# Side-chain replacements in a minibinder against DltE

Our target is the putative oxidoreductase DltE from Bacteroidota: MINVTSGLAFVPYTKVPVYSATKAFFHSFTLSLQYLLQSKNIEVIEIIPPALNTDLGGKGLHDAAPPVSDFIQAIFNQLQAGKTELTFSFSEVLVKANPEELKSAFQRLNPS

We start from this minibinder: SEREKRALVRAGLNFTRGLVRSNGNTYLLDRLERVRRSDLSSEEKLIAINRILRMAQAEAHFLENGEYPGFF

Predicted complex (target, then binder):
């Protein structure tokens, strides 16, 4: 089972509040699935794409969306390494961010 | 535990039902009710709910933006 979540699970975009909220729920739901389904040998893989976000990520996070080929290669490499939380580019930054970094990212994505 | 799986089924059903209703998708509402009433295992229900939730998320994005979300 492969679930595609989003950086919006970590930093919502207030112009799409329903979609952002669904991704926050789906990320949490996916983590619970990974734990609860492992006893049935059902592997649940989460892919957190970076490209939420060529328009949403803010200039301070990265300059441009990475090529799709680089993303696909990174996903394959992580799958081969046995990882179940697959990230690339600024989505890797978001999943590793502390609360203050997430607050800063939120303000950049949703400026006053 | 099976208790935890059943609790996750309830959470998934409740959230997904609210989202599908908000989208106005009566077909997915009917599908979700059939999953709720079914004799499926908790694991099978979670898989079915997960599938419906993914469809409902894409639909919600379309309704908010006029286009479906990108893959990445």
């Amino acid at each position: 089972m492969i679930n595609v979540t989003s950086g919006l699970a970590f930093v919502p975009y207030t112009k799409v509040p329903v979609y952002s909220a669904t991704k926050a729920f789906f990320h949490s739901f996916t983590l619970s699935l990974q734990y609860l389904l492992q006893s049935k040998n059902i592997e649940v893989i989460e892919i957190i794409p970076p490209a939420l976000n060529t328009d949403l990520g803010g200039k301070g996070l990265h300059d441009a969306a990475p090529p799709v080929s680089d993303f696909i290669q990174a996903i394959f490499n992580q799958l081969q390494a046995g990882k179940t939380e697959l990230t690339f580019s600024f989505s890797e930054v978001l999943v590793k961010a502390n609360p203050e970094e997430l607050k800063s990212a939120f303000q950049r994505l949703n400026p006053s | 535990s099976e208790r935890e799986k059943r609790a996750l089924v309830r959470a998934g059903l409740n959230f997904t039902r609210g989202l599908v209703r908000s989208n106005g998708n009566t077909y997915l509402l009917d599908r979700l009710e059939r999953v709720r009433r079914s004799d499926l295992s908790s694991e099978e229900k979670l898989i079915a709910i997960n599938r419906i939730l993914r469809m409902a998320q894409a639909e919600a994005h379309f309704l908010e933006n006029g286009e479906y979300p990108g893959f990445f």

Every structure and binding outcome here is computed, not measured.

## F15L

Our first candidate, F15L, has far lower predicted affinity than the starting design, which remains the current lead. Phe15, in the binder's first helix, rests against target Thr22 and Phe25. With leucine, the binder cannot be placed reliably, which suggests that the broad, flat ring matters.

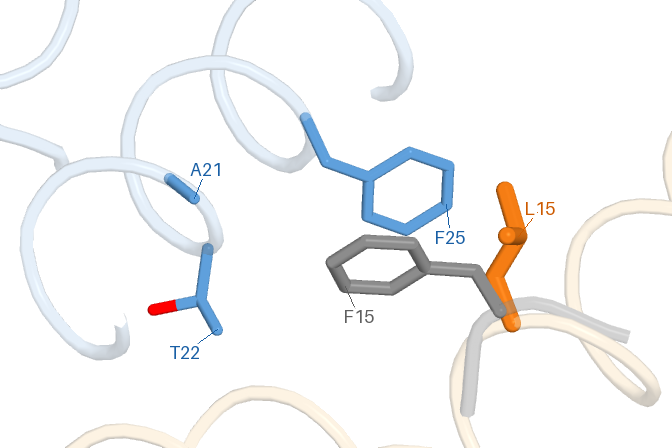
F15L beside target Ala21, Thr22 and Phe25, with the old side chain gray, the new one orange and target residues blue. Only one of the repeated predictions is pictured each time, with dashes for its possible hydrogen bonds; the text follows the consensus of the predictions, so the two can differ.

## L46K

With L46K, predicted engagement of the target wanes sharply. Leu46, in the binder's third helix, sits against target Phe29 and Leu33. The lysine candidate yields no trustworthy complex, probably because burying a charge among these nonpolar side chains is costly. We keep leucine.

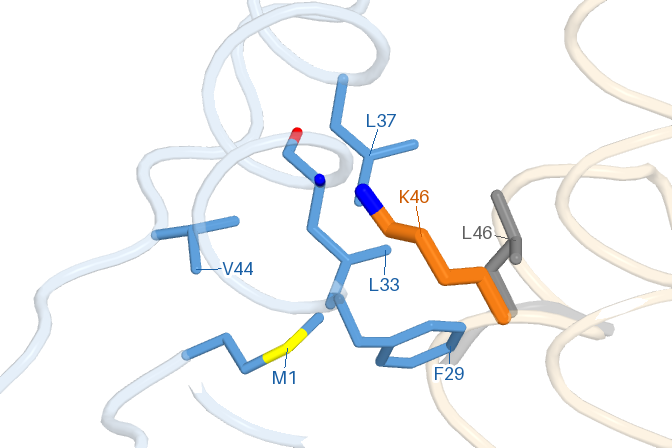
L46K, laid onto the earlier design's pose, near target Phe29, Leu33 and Leu37.

## F15Y

The computed binding call for F15Y is essentially no change, so the current lead stays. Tyrosine preserves the contacts with target Thr22 and Phe25 and adds a hydrogen bond to the Thr22 backbone. The ring appears to do the work, with little benefit from the hydroxyl.

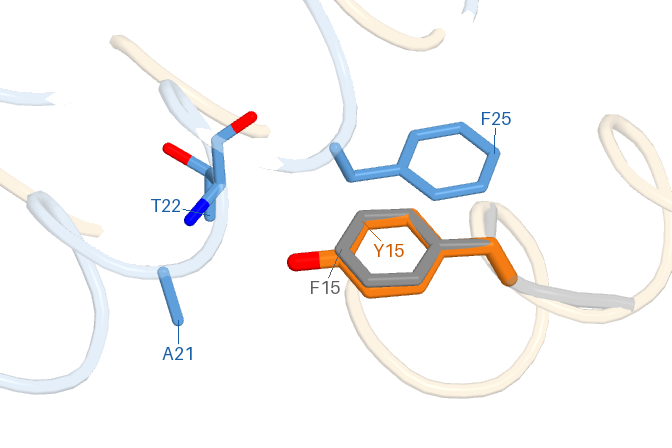
F15Y with target Ala21, Thr22 and Phe25.

## I47R

It seems from the prediction that I47R binds less strongly than the current lead. Arginine touches target Met1, as isoleucine does, but other contacts shift. Some appear, while binder Arg54 loses its hydrogen bond to the target's Ile2 backbone and binder Gln57 leaves target Phe26. A long, charged residue may unsettle the third helix, and Ile47 stays.

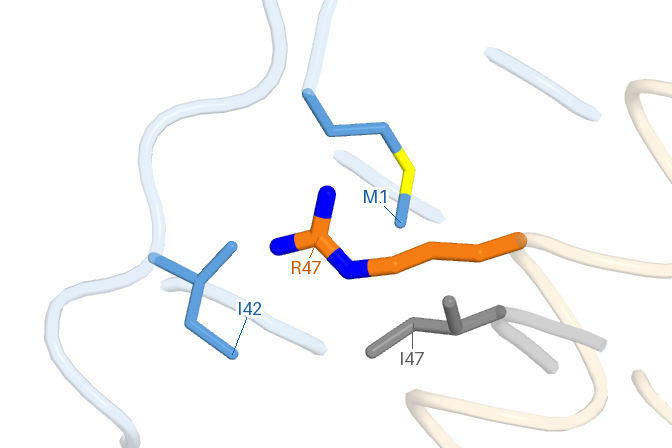
I47R beside target Met1 and Ile42.

## R54I

In comparison to the current lead, the binder carrying R54I shows a gain in predicted affinity, and we carry it forward. This third-helix position keeps its contact with target Phe26 but gives up the hydrogen bond to the Ile2 backbone. Nearby, binder Gln57 switches its hydrogen bonding from target Thr22 to Lys23. Perhaps a shorter, uncharged side chain fits better beside Phe26.

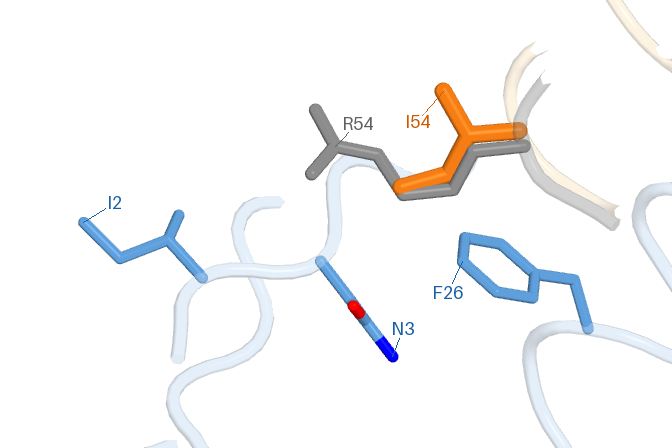
R54I with target Ile2, Asn3 and Phe26.

## E43M

Variant E43M has lower predicted affinity than the current lead. Glu43, early in the binder's third helix, lies against target Leu37 and Lys40. Methionine keeps those contacts and reaches Ile42 too, but it removes a negative charge beside the lysine, which may explain the loss. We retain glutamate.

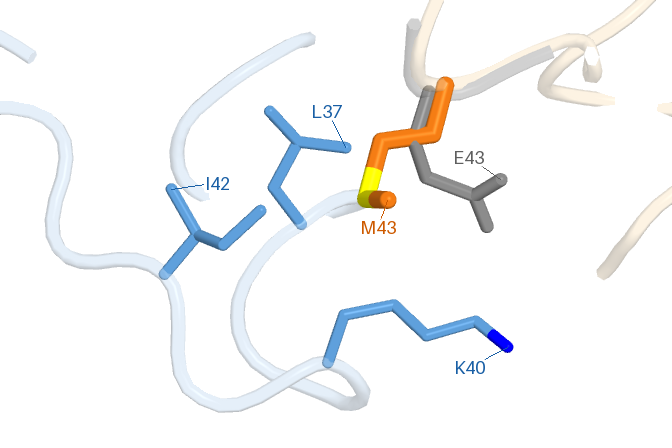
E43M among target Leu37, Lys40 and Ile42.

## G12F

Modelled engagement falls steeply with G12F. Gly12, in the binder's first helix, only grazes target Phe25 and Phe29, and the replacement leaves no dependable binding arrangement. Glycine stays: it probably allows a close approach that a bulky ring obstructs.

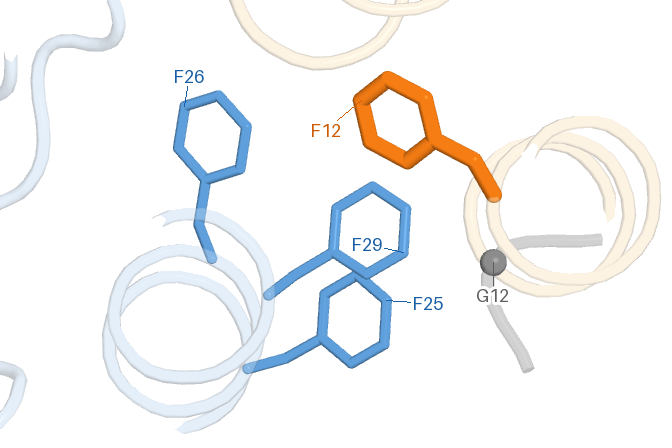
G12F facing target Phe25, Phe26 and Phe29.

## E4L

For E4L, the predicted call is no real change, and we leave it behind. Either side chain at this first-helix position meets target Leu36, so making that contact more hydrophobic apparently adds little.

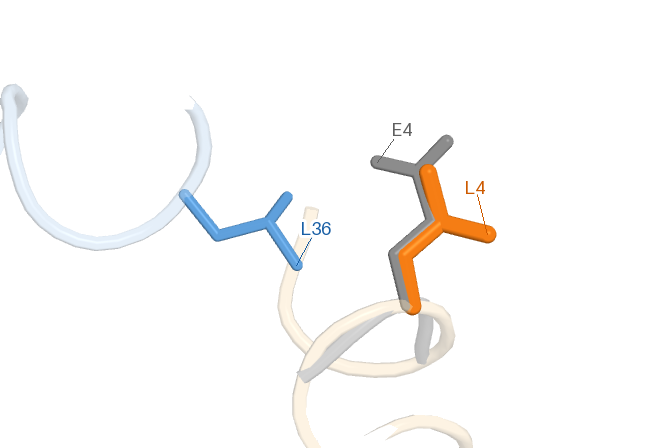
E4L next to target Leu36.

## F15M

F15M appears, in the model, to bind far less strongly than the current lead. Methionine still reaches target Phe25 but loses Thr22. A flexible hydrophobic chain seems a poor substitute for a rigid ring spanning those residues, so Phe15 remains.

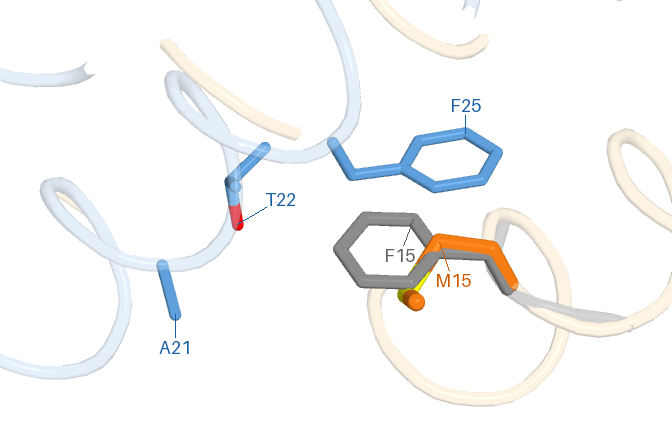
F15M with target Ala21, Thr22 and Phe25.

## F15L with Ile54

Compared with the current lead, which now carries Ile54, F15L shows a large loss of predicted affinity and is set aside. This time we can inspect the contacts: like methionine, leucine keeps target Phe25 and misses Thr22. Of the residues tried here, only the aromatic ones bridge that surface.

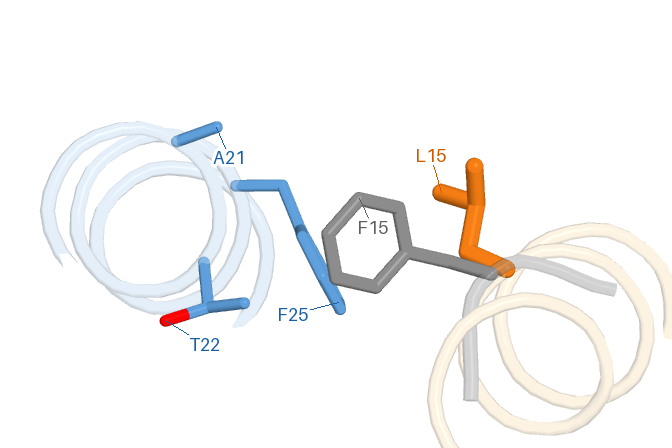
F15L near target Ala21, Thr22 and Phe25.

## Q57M

Variant Q57M is similar to the current lead in predicted affinity. Gln57, in the binder's third helix, touches target Thr22, Lys23 and Phe26 and hydrogen-bonds to Lys23. Methionine retains Thr22 and Phe26, and its nonpolar surface may offset the missing bond. We stay with glutamine.

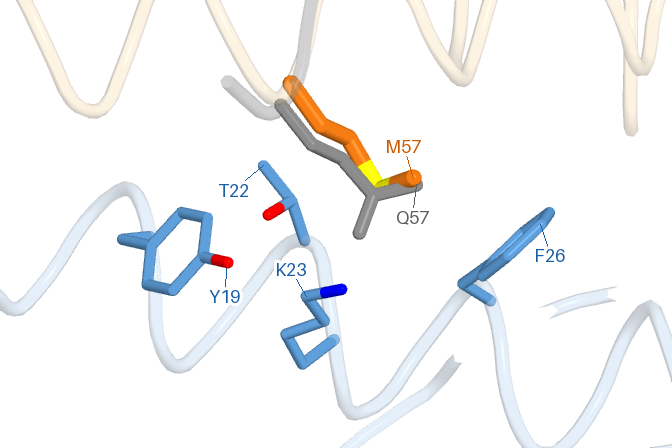
Q57M among target Tyr19, Thr22, Lys23 and Phe26.

## I54Q

Predicted engagement intensifies with I54Q, which becomes the current lead. Glutamine keeps isoleucine's contact with target Phe26 and adds hydrogen bonds to the backbone of target Ile2 and Val4. Binder Gln57 also returns its hydrogen bonding from target Lys23 to Thr22. A neutral amide plausibly satisfies the target's strand without arginine's length and charge.

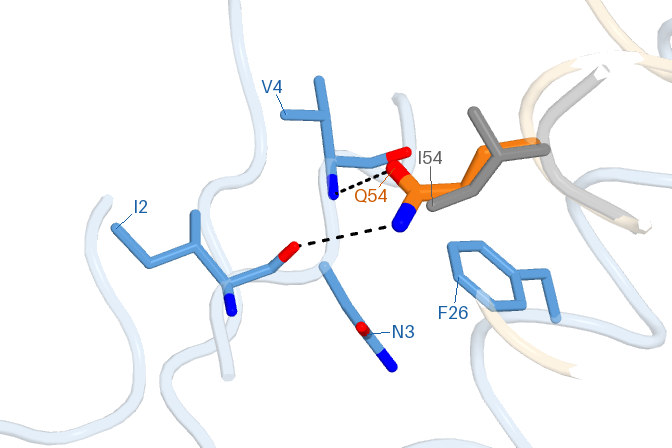
I54Q with target Ile2, Asn3, Val4 and Phe26.

## N50S

The computed binding call for N50S is a gain, and serine joins the current lead. Asn50, in the binder's third helix, contacts target Met1 and Phe26 and hydrogen-bonds to Asn3. Serine keeps only Phe26, while binder Gln57 regains its bond to target Lys23. The local losses don't explain the gain, though a smaller residue may let the helix settle better.

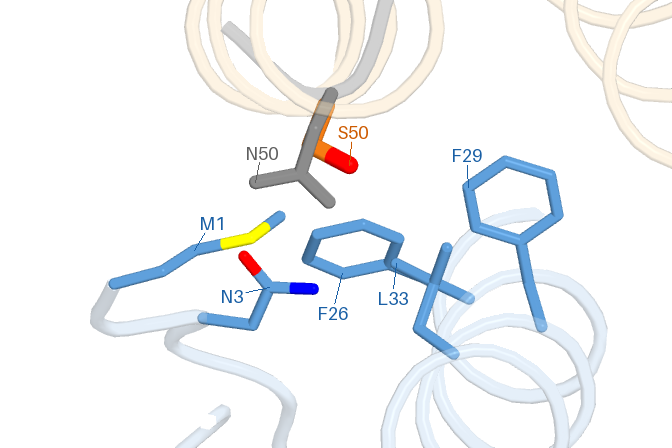
N50S near target Met1, Asn3, Phe26 and Phe29.

## F72Y

It seems that F72Y binds about as strongly as the current lead in the prediction, so we keep phenylalanine. The binder's terminal residue trades target Pro49, Leu52 and Phe71 for target Leu8 and Ala51, and its backbone hydrogen-bonds to target Tyr19. This tail may have comparable alternative resting places.

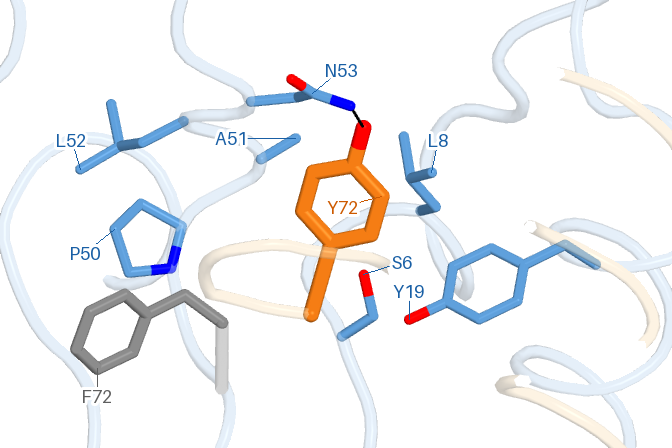
F72Y with target Leu8, Tyr19, Ala51 and Leu52.

## S1A

Against the current lead, S1A shows no appreciable change in predicted affinity and is not adopted. Serine and alanine alike merely brush target Leu36, consistent with a peripheral role for the binder's first residue.

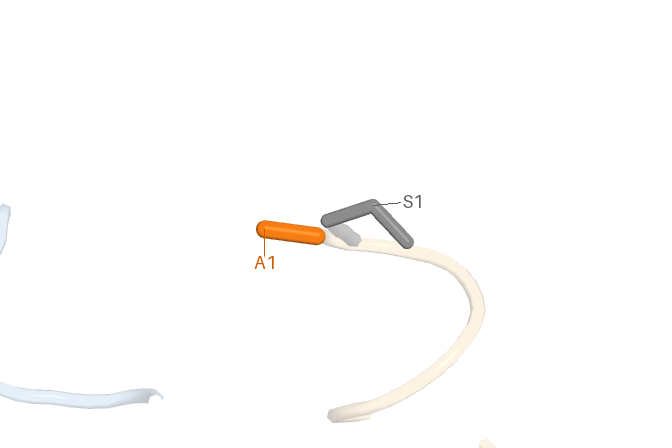
S1A, with no target residue close enough to draw.

## P69L

Variant P69L has much the same predicted affinity as the current lead, so proline stays. In the binder's tail loop, contact with target Tyr19 gives way to contact with target Tyr13, apparently an even exchange of aromatic partners.

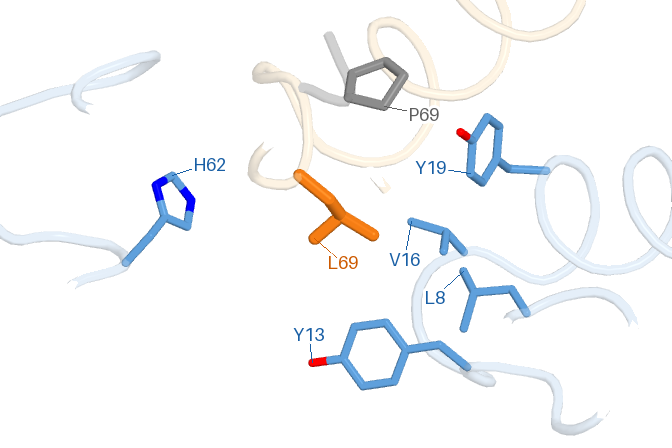
P69L near target Tyr13, Val16 and Tyr19.

## Q57M with Ser50 and Gln54

Modelled engagement wanes when Q57M is made in the current lead, and we keep glutamine. Binder Gln57 now hydrogen-bonds to target Lys23 and to the side chain and backbone of Thr22. Methionine touches the same neighbors and adds target Phe26, but loses those bonds. The earlier Q57M candidate has no Thr22 bonds to give up, which may explain why it fares differently.

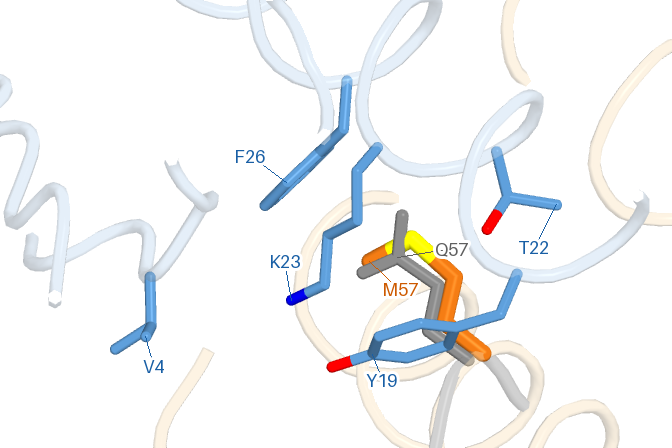
Q57M beside target Tyr19, Thr22, Lys23 and Phe26.

## The final design: N50S and R54Q

The best design overall carries N50S and R54Q, the latter reached by way of isoleucine. It is predicted to bind far better than the starting design, with a confidently modelled interface.

Here is its sequence: SEREKRALVRAGLNFTRGLVRSNGNTYLLDRLERVRRSDLSSEEKLIAISRILQMAQAEAHFLENGEYPGFF

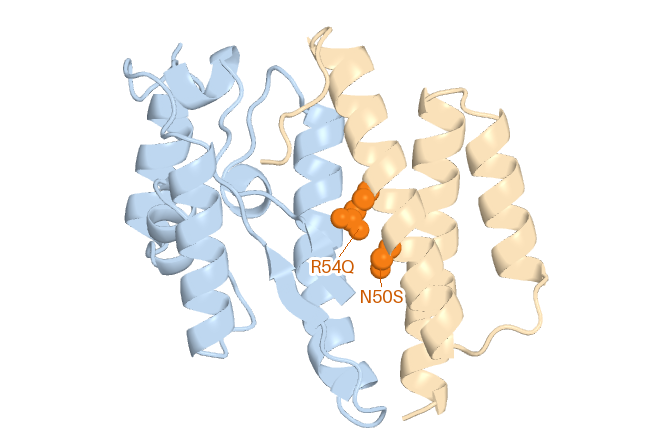
The final complex, with the target pale blue, the binder pale orange and the side chains changed by N50S and R54Q as orange spheres.

## What this target wants from a binder

So what do the predictions favor? First, nonpolar cover for the target helix bearing Phe25, Phe26, Phe29 and Leu33, supplied by binder Leu8, Phe15, Leu46 and Leu53. Position 15 does best with an aromatic ring, either phenylalanine or tyrosine. The roles of binder Leu8 and Leu53 are inferred from contacts alone, as is that of Glu64, which hydrogen-bonds to the backbone of target Val18 and Tyr19.

Second, they favor neutral polar residues along the binder's third helix: a small serine at 50, glutamine at 54 bonding to the target's strand backbone (at Val4 in the final model), and glutamine at 57 bonding to target Thr22 and Lys23. Glutamate is preferred to methionine at 43, beside target Lys40.

Binder positions 1, 4, 69 and 72 tolerate the replacements tried, with no predicted gain. The predictions argue against a bulky ring at 12, leucine or methionine at 15, positive charge at 46 or 47, and trading the established hydrogen bonds of Gln57 for hydrophobic contact.